Client: The target is the putative HTH-type transcriptional regulator YgaV from Desulfuromonadia.
Target sequence: MTVEMPNEAVFRQQALILRILGHPVRLRIVAGLSGRCSCVKEIWECLGLPQAVVSQHLKVMKDNGILEARRDGTRVCYSLRNPQLAEMVKLLPLDR
Starting binder sequence: GLEEKIERLRELLERATSPEEFERTFKEALNLMVDIAYEKGKMDDGALTRLLAFAFLYLQVKDGNADEFIVEAARFYIEQFTQ
Both the structures and the changes in binding discussed here come from a structure prediction model, not from laboratory measurement. The first variant is E68P, in binder helix 4. What does E68 do, and what does the change bring?

Consultant: E68 has no lasting contact with the target. By the model, E68P is about as likely to bind as the starting design, so the start remains the best design so far. P68 has no lasting contact either, which fits the flat result. Proline often disturbs helices, but no cost shows up in this prediction.

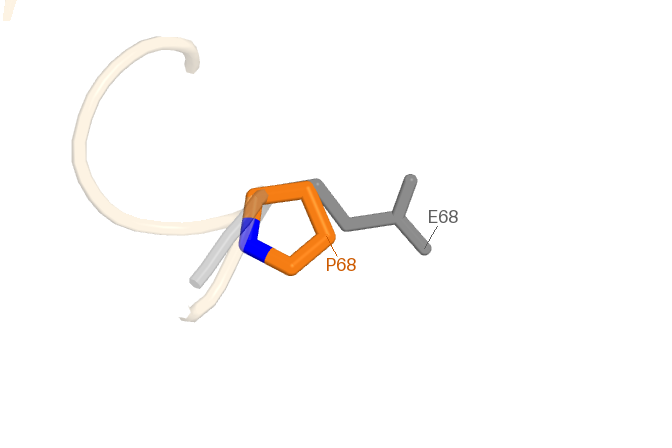
E68P, with the old side chain in gray and the new one in orange; no target residue, which would be blue, is close enough to be drawn. Here and below, any dashes link polar atoms that lie close in one sampled model; the discussion ignores those that don't recur across predictions.

Client: Next is Q60V, in binder helix 3. What is Q60 holding?

Consultant: Q60 hydrogen-bonds to target Q84. The modelled interaction gets weaker with valine, and the change is not kept. V60 has no stable contact with the target. The likely reason is polarity: valine's hydrocarbon side chain cannot replace a hydrogen bond to a polar partner.

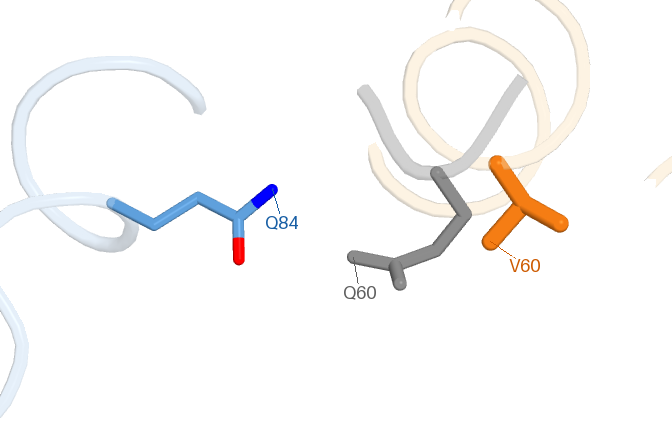
Q60V beside target Q84.

Client: The next variant is L48Q/L59V, both in binder helix 3. What do the two leucines touch?

Consultant: L48 sits against target G22, P24, L27 and L94, while L59 covers Q84, E87, M88 and L91. Together they span much of the nonpolar surface under helix 3. The variant is strongly disfavored by the calculation, and the best design so far stands. The model no longer settles on a binding arrangement, so there are no new contacts to read. Glutamine puts a polar group where L48 met mostly nonpolar residues, and valine is smaller than leucine. Either could hurt, and this pair can't say which does.

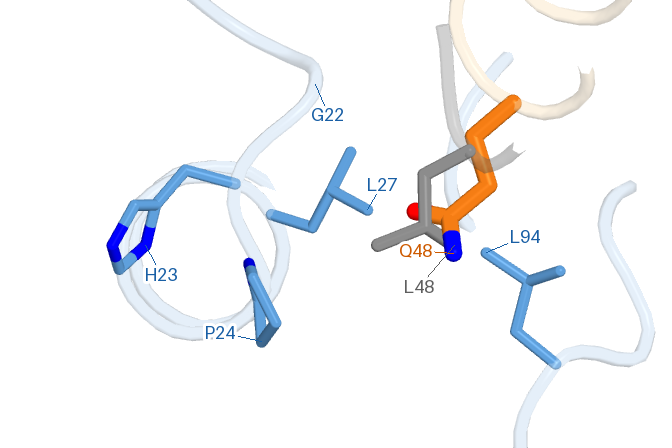
L48Q beside target G22, H23, P24, L27 and L94.

Client: L59H changes that second leucine alone. How does it fare?

Consultant: L59 starts from the same contacts: target Q84, E87, M88 and L91. With histidine the design is expected to be a much weaker binder, and it is set aside. The placement of H59 against the target is too uncertain to interpret. As a single change, though, it shows that position 59 matters in the model. The likely problem is a polar ring replacing a nonpolar side chain next to M88 and L91.

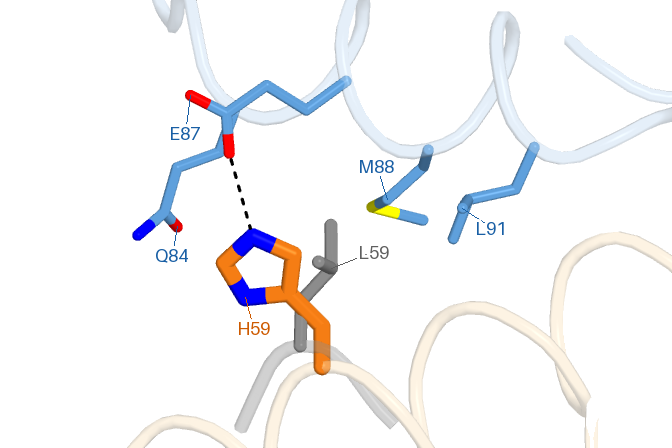
L59H beside target Q84, E87, M88 and L91.

Client: Now L48F/F56G, again in binder helix 3. L48 is familiar; what about F56?

Consultant: F56 lies against target Q14, Q84 and M88, and L48 still has G22, P24, L27 and L94. The modelled interaction becomes far weaker, so neither change is carried forward. No dependable pose remains to show what F48 or G56 would touch. Glycine has no side chain, so the contacts made by the F56 ring must go, which is a plausible cause. Whether the bulkier F48 also does harm is unresolved.

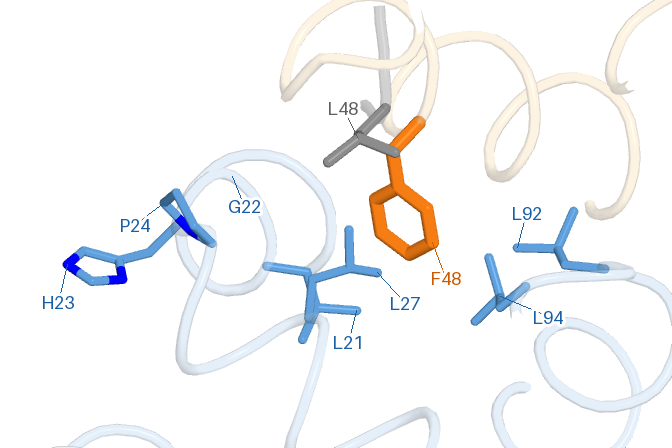
L48F beside target L21, G22, H23, P24, L27, L92 and L94.

Client: L30W/F56P pairs a change in binder helix 2 with another at position 56. What is at stake?

Consultant: L30 rests on target L91, L92 and P93, and F56 on Q14, Q84 and M88. This variant is much less likely to bind, by the model, and the best design so far is unchanged. Once more the predicted complex is too unsure to give contacts. Proline removes the aromatic ring at 56 and tends to break helices, so it is a reasonable suspect. The larger W30 may contribute too, and the pair doesn't separate them.

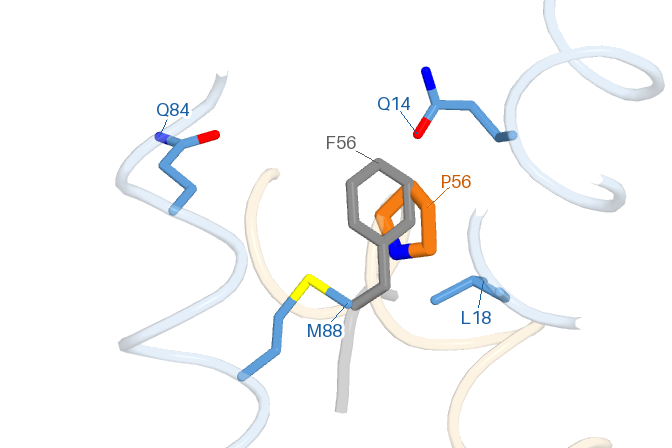
F56P beside target Q14, L18, Q84 and M88.

Client: F69Y moves to binder helix 4. What does F69 contribute?

Consultant: It makes one contact, with target F11. The calculation puts F69Y level with the best design so far, and the change is not adopted. Y69 loses the F11 contact without forming a lasting new one. That suggests the contact counted for little in the prediction.

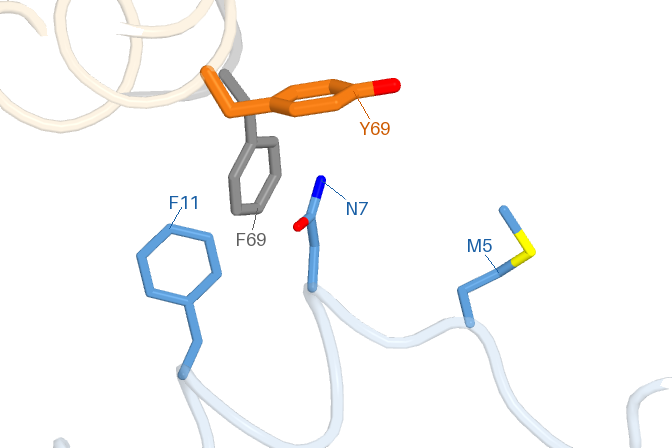
F69Y beside target M5, N7 and F11.

Client: L30V revisits the helix 2 leucine, this time alone. What changes?

Consultant: L30 begins with target L91, L92 and P93. The predicted binding hardly moves, and L30 is retained. V30 keeps only P93, while the binder's L51 picks up a contact with target L92. Valine is shorter, which fits the lost contacts, and the new one from L51 may make up for part of them.

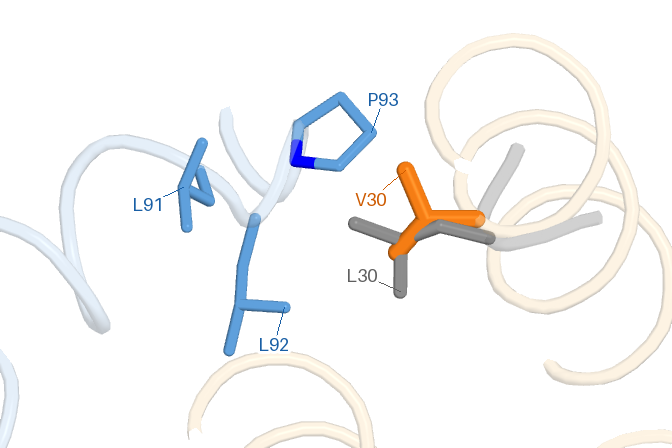
L30V beside target L91, L92 and P93.

Client: N31D/I70V joins helix 2 and helix 4 of the binder. What do those residues do beforehand?

Consultant: N31 hydrogen-bonds to target R96, and I70 only grazes target F11. The pair is expected to bind about as well as the best design so far, so it is not carried forward. D31 now forms a salt bridge with R96, and V70 sits more firmly against F11. Opposite charges suit each other, yet the gain doesn't register. The binder's D35 already pairs with R96, so a second acid may add little.

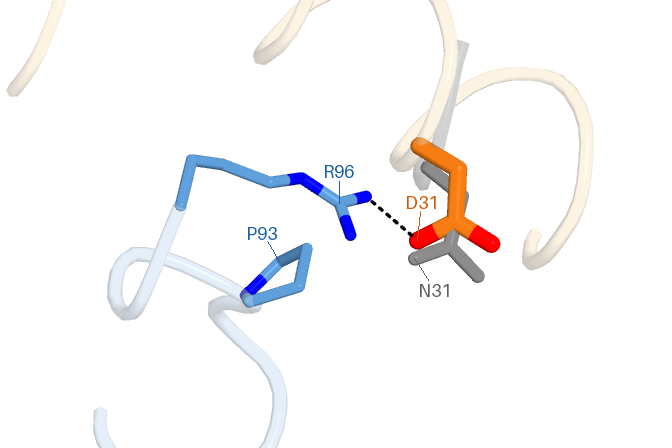
N31D beside target P93 and R96.

Client: N31Y/L51W puts large aromatics at two positions, in binder helices 2 and 3. What is there now?

Consultant: N31 has its hydrogen bond to target R96, and L51 lightly brushes target L92. The variant is heavily disfavored by the calculation and is dropped. The model gives no trustworthy position for Y31 or W51. Both side chains are much bigger than the ones they replace, so crowding is a fair guess, but the blame can't be assigned to one of them.

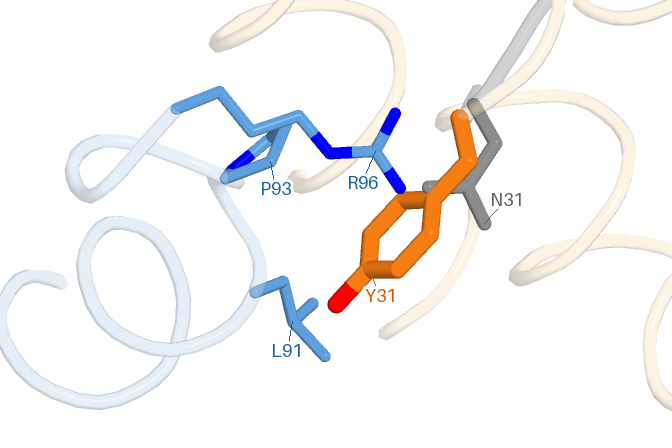
N31Y beside target L91, P93 and R96.

Client: L52M/L59R returns to binder helix 3. What does L52 cover?

Consultant: L52 packs among target L21, L27, M88 and L92, and L59 has Q84, E87, M88 and L91. The modelled interaction is drastically weakened, and both leucines stay. Neither new side chain can be placed reliably. R59 brings a charge to a largely nonpolar spot, in line with the loss seen for L59H alone. M52 is a milder swap, but its own effect is unknown.

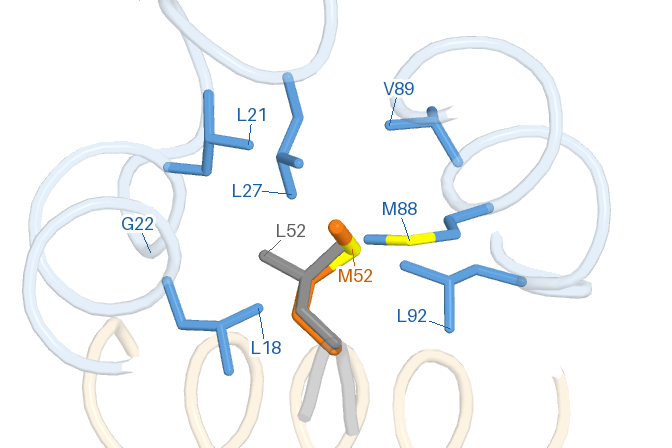
L52M beside target L18, L21, G22, L27, M88, V89 and L92.

Client: D63S lies farther along binder helix 3. Does D63 reach the target?

Consultant: Only just, with a marginal contact to target Q84. D63S is neither favored nor disfavored by the calculation, and D63 is kept. S63 has no lasting contact, and the binder's T49 also lets go of target R19. Serine is smaller, which may explain the first loss; the contacts don't explain the second. Neither appears to matter much to the prediction.

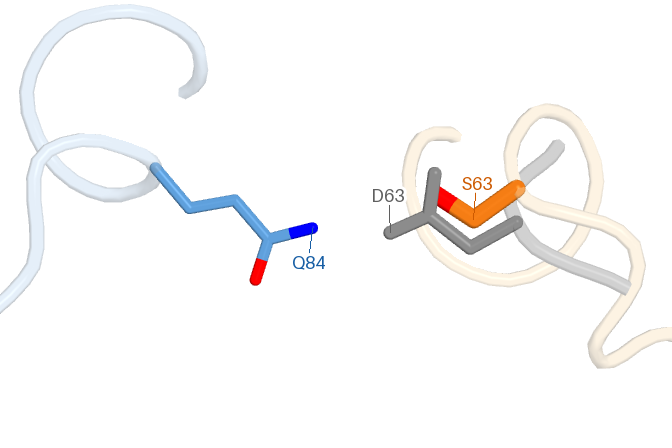
D63S beside target Q84.

Client: F56W changes position 56 by itself, with tryptophan. What happens to the contacts with Q14, Q84 and M88?

Consultant: The variant is expected to be a stronger binder, and it becomes the best design so far. W56 keeps target Q14 and M88, gives up Q84 and gains F11. T49 loses its contact with target R19 here as well, without cancelling the predicted gain. The larger aromatic surface, now meeting the F11 ring, is the probable advantage.

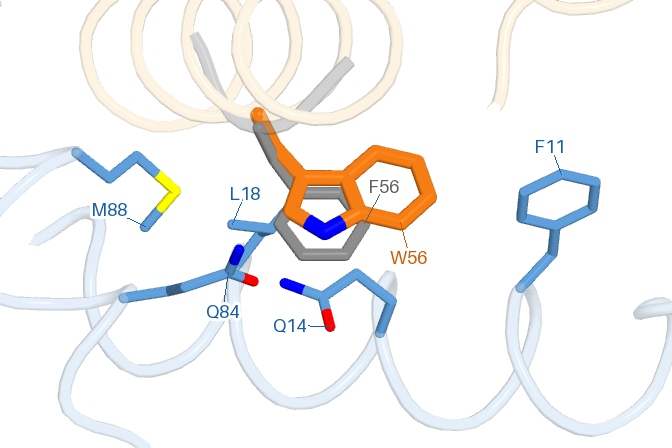
F56W beside target F11, Q14, L18, Q84 and M88.

Client: With W56 in place, the next variant is Y38R/G46D, in binder helices 2 and 3. What do Y38 and G46 touch?

Consultant: The Y38 side chain hydrogen-bonds to the backbone of target L94 and packs against target R96. G46 has no stable contact. The pair is more likely to bind, by the model, so both changes are carried forward. R38 retains the hydrogen bond to the L94 backbone and also packs on L94, but its positive charge lies close to that of R96. D46 comes loosely near target R19, an opposite charge that could help. The two changes aren't tested apart, so the credit is shared.

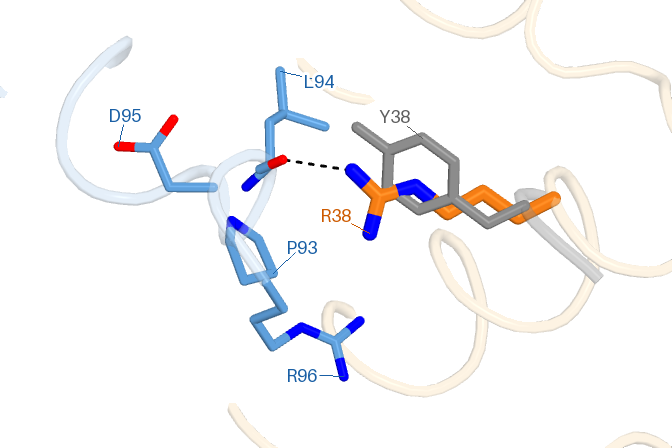
Y38R beside target P93, L94, D95 and R96.

Client: A55E/Y58V is built on that design, with both positions in binder helix 3. What are they doing?

Consultant: Both A55 and Y58 pack on target L91. The predicted binding falls sharply, and the best design so far keeps A55 and Y58. No contact from E55 or V58 can be read with confidence. A charged glutamate facing a nonpolar leucine is a likely source of trouble, and V58 also gives up an aromatic ring. Their separate shares are unknown.

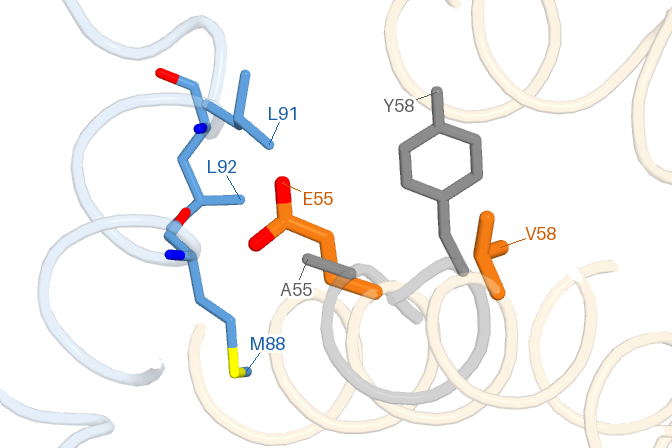
A55E and Y58V beside target M88, L91 and L92.

Client: F69K comes back to position 69 in helix 4, on the same best design. What does F69 touch now?

Consultant: Nothing steadily; its earlier contact with target F11 is absent in this background. The modelled interaction gets stronger with lysine, and F69K is the new best design. K69 packs on target N7 and its backbone hydrogen-bonds to N7. Elsewhere, binder D45 touches H23, while D46 and T49 reach V3; T49 loses L18. A long polar side chain may suit polar N7 better than a phenyl ring does, though the shifts elsewhere could also contribute.

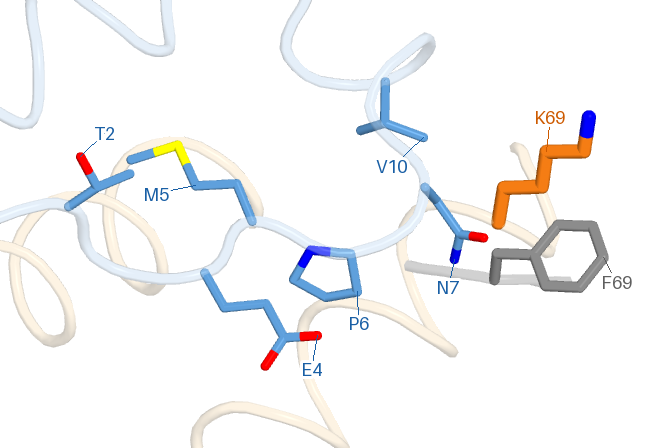
F69K beside target T2, E4, M5, P6, N7 and V10.

Client: Where does that leave the sequence?

Consultant: That variant is the overall best. It carries Y38R, G46D, F56W and F69K, and is predicted to bind far better than the start.
Final binder sequence: GLEEKIERLRELLERATSPEEFERTFKEALNLMVDIAREKGKMDDDALTRLLAFAWLYLQVKDGNADEKIVEAARFYIEQFTQ

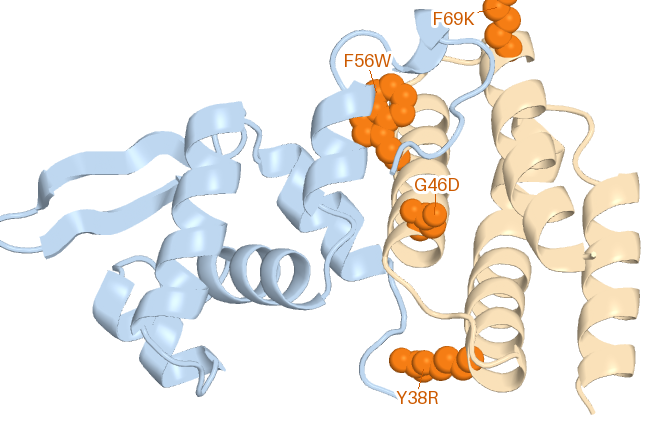
The whole final complex, with the target in pale blue, the binder in pale orange and the side chains that differ from the start as orange spheres.

Client: So what does this target want from a binder?

Consultant: Above all, the predictions favor a nonpolar helix 3. L59 is the clearest case: histidine alone is very costly there, and the variants carrying valine or arginine also fail badly, though each has a second change. Leucine is the safe choice against target M88 and L91. L48 and L52 cover the neighboring nonpolar patch around L27 and L92. They are best left as leucine, with the caution that they were only changed alongside other residues.

Position 56 favors a large aromatic. Tryptophan improves on phenylalanine by itself, while glycine and proline appear only in failing pairs. A55 and Y58 both face target L91, and the predictions give no reason to put a charge or a smaller side chain there, although that rests on one double change.

The edges call for polar groups. Q60 should keep its hydrogen bond to target Q84, since valine is predicted to weaken binding. Target R96 meets D35 through a salt bridge; D35 itself is untested. At N31, aspartate is tolerated alongside I70V, while tyrosine fails alongside L51W. R38 and D46 are favored as a pair, and lysine at 69 is favored near target N7.

Some positions are forgiving: E68P, D63S and L30V barely alter the prediction. What to avoid is polar or charged side chains against the target's nonpolar surface, and the loss of the aromatic at 56.